Sequence changes in a nanobody modelled against a Roseimicrobium nucleotidyltransferase family protein

The target was a nucleotidyltransferase family protein from Roseimicrobium, possibly one domain of a longer chain. The binder was a nanobody of 124 residues, and both chains are numbered sequentially as shown.

Target sequence: MPDSDSMPVGDDNALELQLFRELNRLGARYIVVGSHAMRHHGADVPPQEVALLIDGDLEHQRVVLQALDTMPEKAAQELQGVDLREYTEVHVADRVLVKLATNLCGITYADAAAEIEWEEVDGVRIPYASLVMLWKTKQNHLEEDETDRIFLREKLKGILPEEELHSSPVTEGTSEGFLGQIWRKIF
Starting binder sequence: QVQLVESGGGLVQAGGSLRLSCAASGRTTSDYAMGWFRQAPGKEREFVAAIGRGGRVMYYADSVKGRFTISRDNAKNTVYLQMNSLKPEDTAVYYCAATSNRTPFLRDEDADYWGQGTQVTVSS

No binding measurement supports anything below: the structures and the outcomes alike were computed.

In the starting model, the nanobody sat against a target helix containing Ala75, Glu78 and Leu79, a strand running from Val90 to Ala93, and the loop between Tyr87 and Glu89. The second binding loop (CDR2) supplied much of the contact. The backbones of Arg56 and Met58 paired with those of the target's Ala93 and His91, while Gly54 and Val57 made backbone hydrogen bonds to Glu78. Tyr59 lay among Leu79, Val82, Tyr87 and Val90. From the third loop (CDR3), Thr103 and Leu106 reached the region around Val82, Glu86 and Tyr87. The target surface here was mixed, with nonpolar patches bordered by the glutamates 73, 78, 86 and 89. Each variant below is compared with the current lead, which at first was the starting design.

1. When valine replaced Gly54, proline replaced Val57 and glutamine replaced Leu106, predicted affinity for the target fell sharply, and the lead was unchanged. In the lead, Gly54 and Val57 made backbone hydrogen bonds to Glu78, Val57 also lay against Leu79, and Leu106 rested on Glu86 and Tyr87. The variant's own pose was too uncertain to show what replaced these contacts. Proline restricts the backbone, which may have suited a hydrogen-bonded stretch poorly, but the three changes cannot be separated.

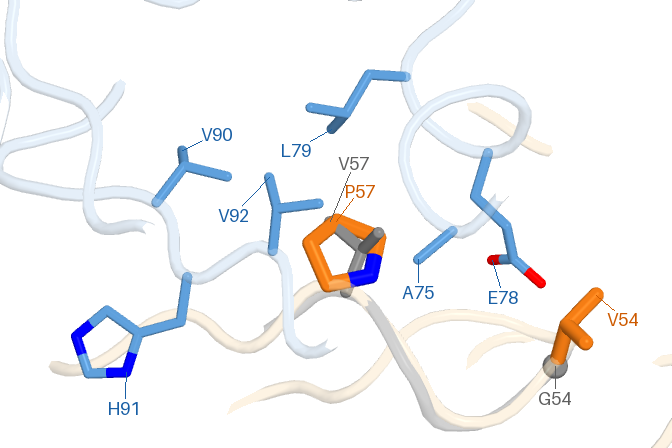
Close-up of valine in place of Gly54 and proline in place of Val57, with the old side chains in gray, the new ones in orange, and target residues including Glu78, Leu79 and Val92 in blue. Dashes in these pictures mark polar contacts in a single prediction; the text counts only contacts that most of the models share.

2. The model put arginine in place of Gly55, tryptophan in place of Met58 and glutamate in place of Leu106, and predicted a much weaker interface with the target. The lead was kept. Gly55 had made only marginal contact with Glu78, whereas Met58 paired through its backbone with His91 and covered it with its side chain. Leu106 lay on Glu86 and Tyr87. No reliable pose was available for the new residues. Glutamate at 106 would have brought negative charge towards the target's Glu86, a plausible penalty, though its share of the loss is unknown.

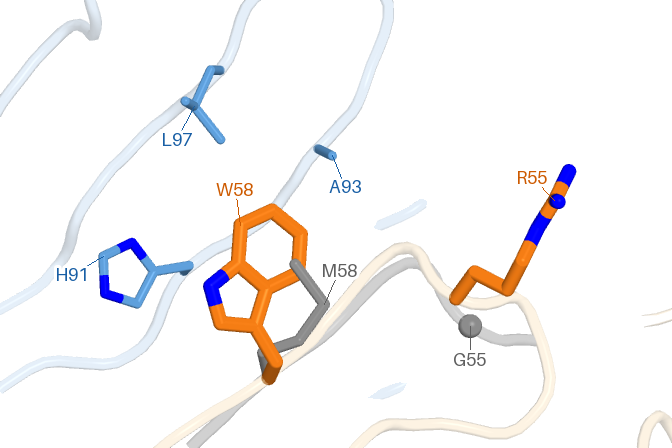
Close-up of arginine in place of Gly55 and tryptophan in place of Met58, with the target's His91, Ala93 and Leu97.

3. The variant with serine in place of Gly54, modelled in complex with the target, was seemingly a stronger binder, by a plain margin, and became the current lead. Residue 54 kept its backbone hydrogen bond to Glu78, and the serine side chain added another to the same glutamate. Nearby, Tyr60 gained backbone pairing with Thr88, while Val57 lost its backbone hydrogen bond to Glu78. A small polar side chain facing a glutamate probably accounts for part of the gain.

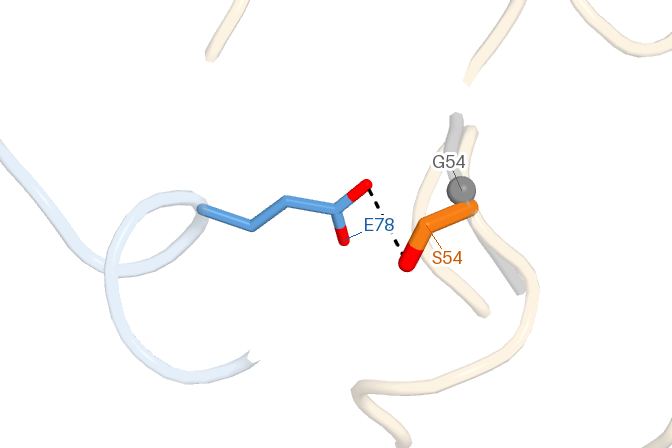
Close-up of serine in place of Gly54, with the target's Glu78.

4. Glycine in place of Pro104, in CDR3, was expected to leave affinity for the target about where it was, and it was not carried forward. The proline had made a backbone hydrogen bond to Tyr87; the glycine only grazed that residue. The lost hydrogen bond was therefore probably worth little in this model, or was offset by something the contacts do not reveal.

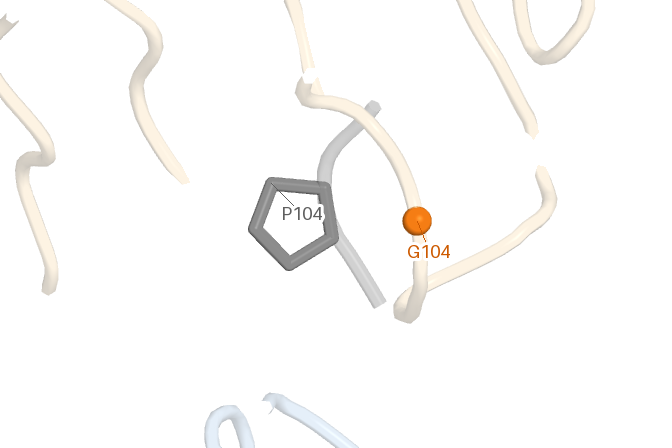
Close-up of glycine in place of Pro104, with the old binder laid onto the new pose and no target residue close enough to be drawn.

5. When lysine replaced Ser54, asparagine replaced Tyr59 and leucine replaced Phe105, predicted affinity for the target rose plainly, and all three changes entered the current lead. Lys54 kept the backbone hydrogen bond to Glu78 and laid its side chain along that residue in place of serine's hydrogen bond. Asn59 touched only Tyr87, where the tyrosine had also met Leu79 and Val90. Phe105 had made marginal contact, but Leu105 lay on Tyr87 and Val90 and formed a backbone hydrogen bond to Tyr87. The whole pose shifted: the framework residue Lys87 now formed a salt bridge with the target's Glu143, Val57 reached Val92 and Asp62 met Leu142, while Phe47 left Tyr87 and Tyr60 lost its backbone pairing with Thr88 and Glu89. The new nonpolar contact at 105 is a likely contributor, but the variant does not isolate it.

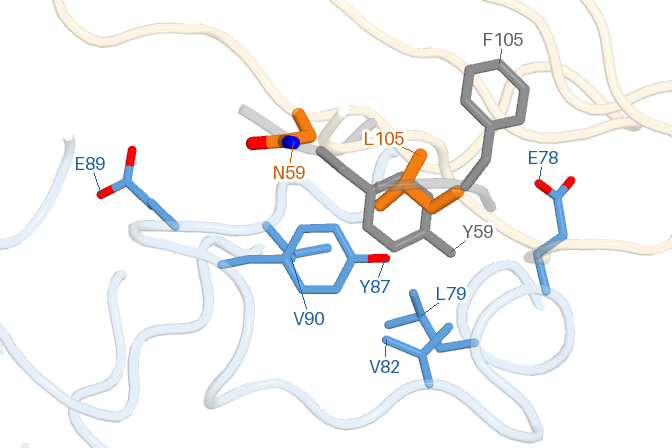
Close-up of asparagine in place of Tyr59 and leucine in place of Phe105, with target residues including Leu79, Tyr87 and Val90.

6. The model gave asparagine in place of Leu105 a much weaker predicted interface with the target, so the leucine stayed. Asn105 still lay against Tyr87 but lost the backbone hydrogen bond to it and the contact with Val90. Arg107 also came away from the surfaces of Glu86 and Tyr87, and Val57 from Val92. A polar side chain probably paid too little for leaving its surroundings at this nonpolar spot.

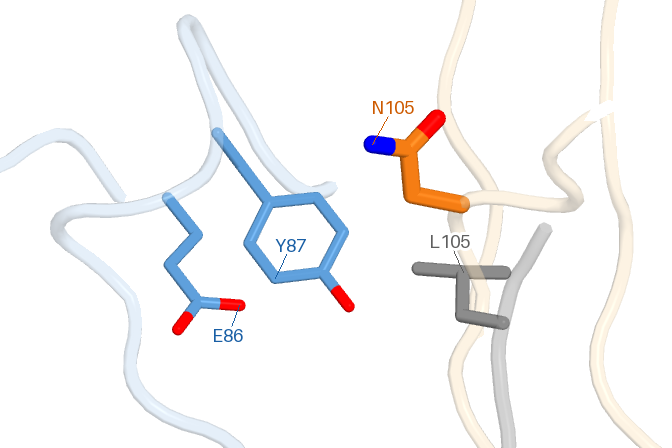
Close-up of asparagine in place of Leu105, with the old binder laid onto the new pose and the target's Glu86 and Tyr87.

7. The variant with methionine in place of Arg53, glycine in place of Asn59 and asparagine in place of Leu105, modelled in complex with the target, was seemingly a far weaker binder, and it was set aside. Position 53 made marginal contact with Glu78 before and after. Gly59 only brushed Tyr87, Glu89 and Val90. Asn105 kept the backbone hydrogen bond to Tyr87 this time but lost the packing on Tyr87 and Val90. The pose moved, giving up the salt bridge between Lys87 and Glu143. Asparagine at 105 had already been predicted to be costly alone, so it may explain much of the loss; the other two changes remain unresolved.

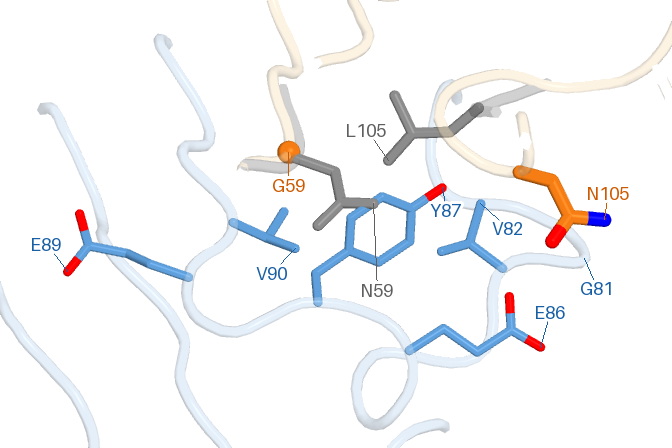
Close-up of glycine in place of Asn59 and asparagine in place of Leu105, with the old binder laid onto the new pose and target residues including Tyr87, Glu89 and Val90.

8. Valine in place of Leu105 was expected to lower affinity for the target by a large margin, and the lead stood. Although valine is also nonpolar, it held no steady contact with the target, losing both the hydrogen bond and the packing that leucine had made. The pose shifted, and Val57 and Arg107 lost contacts with Val92 and Glu86. Valine's shorter side chain probably could not fill leucine's place, which suggests that size matters here as well as greasiness.

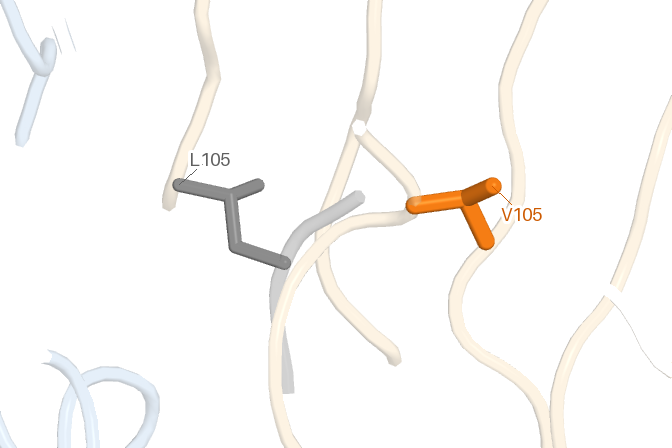
Close-up of valine in place of Leu105, with the old binder laid onto the new pose and no target residue close enough to be drawn.

9. When isoleucine replaced Val57, predicted affinity for the target held roughly level, and valine was retained. Isoleucine still covered Glu78 and Leu79 but no longer touched Val92. Met58 gained contact with Ala93, and Thr103 a hydrogen bond to Tyr87. The two side chains are both nonpolar and branched, which probably explains why one could stand in for the other.

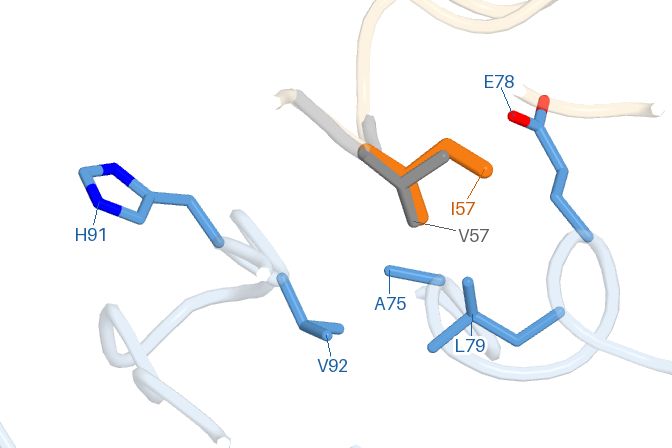
Close-up of isoleucine in place of Val57, with target residues including Glu78, Leu79 and Val92.

10. The model gave lysine in place of Val57 a much weaker predicted interface with the target, and the change was dropped. Valine had rested on Glu78, Leu79 and Val92; lysine's contacts could not be assigned with confidence. Despite the nearby glutamate, a charged side chain was probably a poor exchange for a nonpolar one beside Leu79 and Val92.

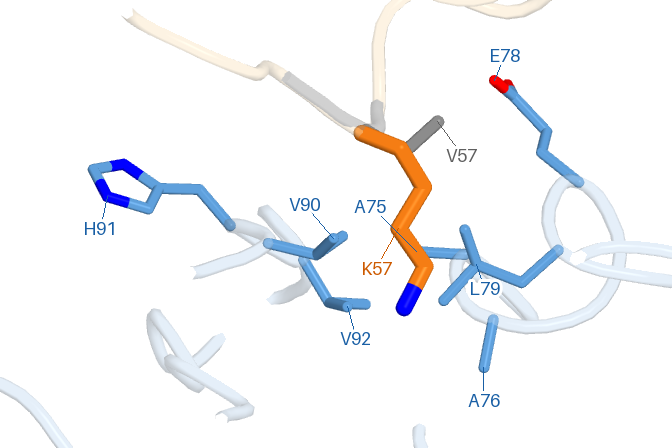
Close-up of lysine in place of Val57, with the variant laid onto the earlier design's pose and target residues including Glu78, Leu79 and Val92.

11. The variant with threonine in place of Arg107, modelled in complex with the target, was seemingly a weaker binder, by a plain margin, and arginine was kept. Arg107, in CDR3, had formed a salt bridge with Glu86 and lain across Glu86 and Tyr87. Threonine made only slight contact with Tyr87, and Asp62 lost its contact with Leu142. Losing a positive charge opposite a glutamate is the likeliest reason.

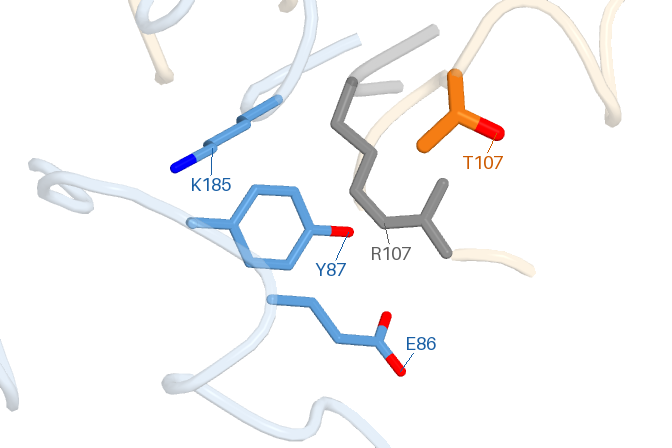
Close-up of threonine in place of Arg107, with the target's Glu86, Tyr87 and Lys185.

12. Serine in place of Gly55, histidine in place of Asn59 and isoleucine in place of Leu106 were together expected to lower affinity for the target greatly, and none was adopted. Locally, each gained something: Ser55 a backbone hydrogen bond to Glu78, His59 a side-chain hydrogen bond to the backbone of Glu89, and Ile106 firmer contact with Tyr87. The pose shifted, however, and Leu105 lost its backbone hydrogen bond to Tyr87, while Val57 left Val92. That disturbance may have outweighed the gains, but the contacts do not show which change caused it.

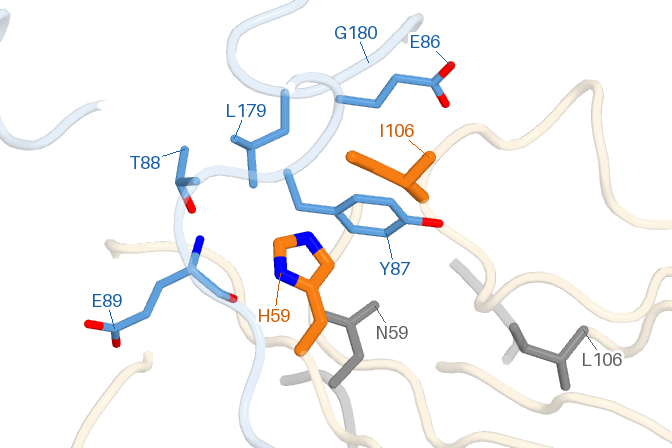
Close-up of histidine in place of Asn59 and isoleucine in place of Leu106, with target residues including Glu86, Tyr87 and Glu89.

13. When serine replaced Asn59, predicted affinity for the target stayed about the same, and asparagine remained in the lead. Asparagine had lain against Tyr87; serine instead made a side-chain hydrogen bond to the backbone of Glu89. Lys65 gained contact with Glu89, while Asp62 lost Leu142. Both side chains are small and polar, and the exchanged contacts probably balanced.

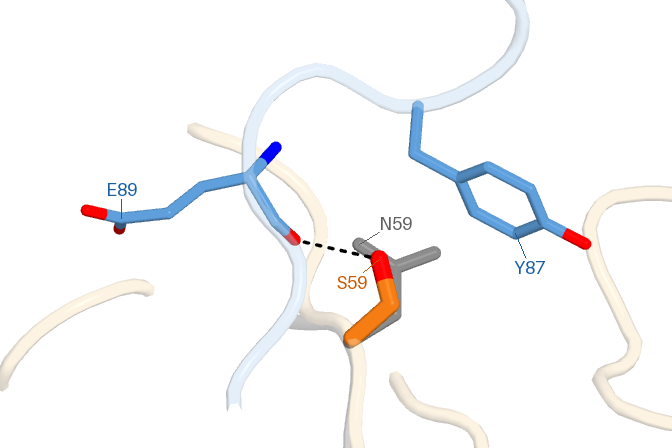
Close-up of serine in place of Asn59, with the target's Tyr87 and Glu89.

14. The model gave serine in place of Val57 a plainly weaker predicted interface with the target, and valine stayed. Serine made hydrogen bonds to Glu78 through both backbone and side chain and still touched Leu79, but contact with Val92 was gone. Leu105 also lost all its listed contacts with Tyr87 and Val90. The added hydrogen bonds probably did not repay the lost nonpolar contact.

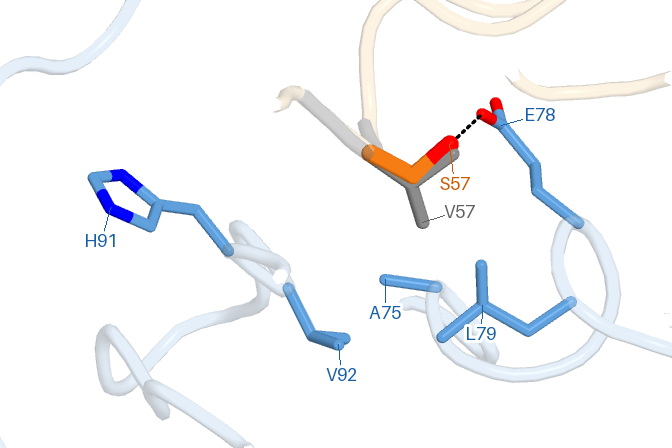
Close-up of serine in place of Val57, with target residues including Glu78, Leu79 and Val92.

15. The variant with serine in place of Arg56, modelled in complex with the target, was seemingly little different as a binder, and arginine was left in place. Arg56 had formed a salt bridge with Glu73, and its side chain had also bonded to the backbone of Ala93. Serine lost both but kept the backbone pairing with Ala93 and gained a backbone hydrogen bond to Glu78. The retained backbone pairing may matter more here than the arginine side chain.

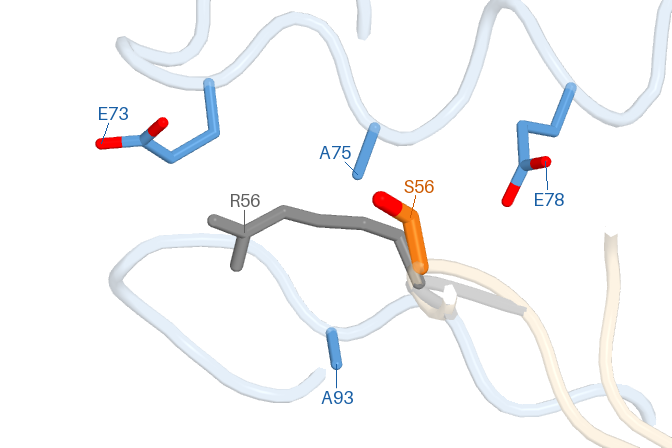
Close-up of serine in place of Arg56, with the target's Glu73, Ala75, Glu78 and Ala93.

16. Asparagine in place of Thr103 was expected to lower affinity for the target by a plain margin, and threonine was kept. Threonine had made only slight contact with Tyr87, and asparagine made none that lasted. Asn59 even gained a side-chain hydrogen bond to the backbone of Glu89. These small differences do not account for the predicted loss.

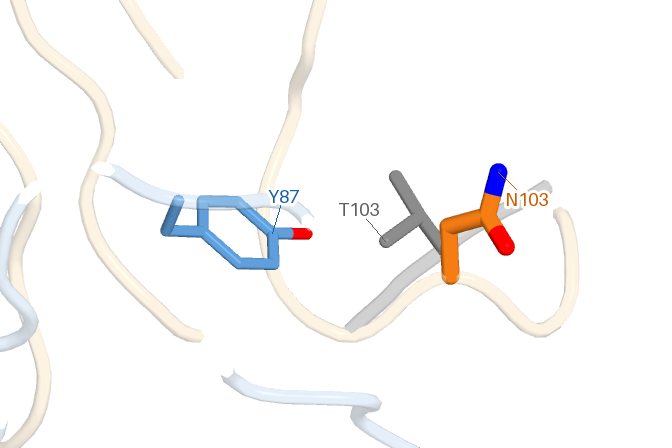
Close-up of asparagine in place of Thr103, with the target's Tyr87.

17. When arginine replaced Gly55, predicted affinity for the target fell steeply, and glycine was retained. Both residues made only marginal contact with Glu78, and no other contact change was seen, so the contacts leave the loss unexplained. Tested alone, the change was still unfavorable, which makes it a plausible contributor to the failure of the second variant, although that one was built on an earlier lead.

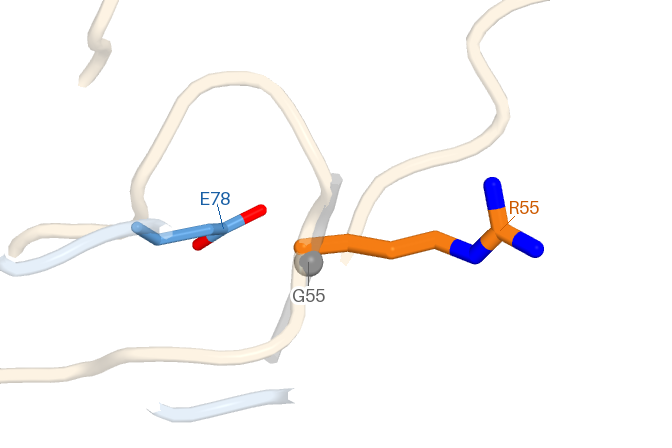
Close-up of arginine in place of Gly55, with the target's Glu78.

The best predicted design was thus the lead established by the fifth variant. It differed from the start by lysine in place of Gly54, asparagine in place of Tyr59 and leucine in place of Phe105, and its predicted binding was far better than that of the start.

Final binder sequence: QVQLVESGGGLVQAGGSLRLSCAASGRTTSDYAMGWFRQAPGKEREFVAAIGRKGRVMNYADSVKGRFTISRDNAKNTVYLQMNSLKPEDTAVYYCAATSNRTPLLRDEDADYWGQGTQVTVSS

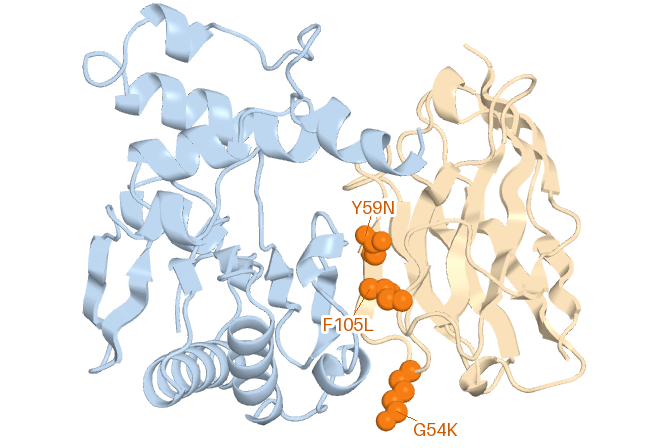
The whole final complex, with the target in pale blue, the binder in pale orange, and the side chains that differ from the start as orange spheres.

Taken together, the predictions favor a binder that places nonpolar side chains at the centre of this site and positive charge near its glutamates. Position 105 called for leucine, against Tyr87 and Val90: asparagine and valine each brought a large predicted loss on their own. Position 57 favored a branched nonpolar residue, valine or isoleucine, beside Glu78 and Leu79; serine was worse and lysine much worse. Arg107 was preferred to threonine opposite Glu86.

At position 54, serine improved on glycine when tested alone, and lysine arrived with a further gain, though two other changes came with it. Position 59 accepted either asparagine or serine, while the benefit of losing the original tyrosine was never isolated. Position 56 seemed to need its backbone pairing with Ala93 more than a particular side chain, and Pro104 could become glycine at little predicted cost. The framework residues Lys65 and Lys87 paired with Glu89 and Glu143 in the final model, but neither was varied.

The predictions advise against arginine at Gly55 and asparagine at Thr103, even though the contacts explain neither result. Replacements for Met58 and Leu106 appeared only in weaker combinations, so keeping the original residues is the cautious choice, not a demonstrated need. More generally, an added hydrogen bond was not enough when it came with the loss of nonpolar contact around Leu105 and Val57.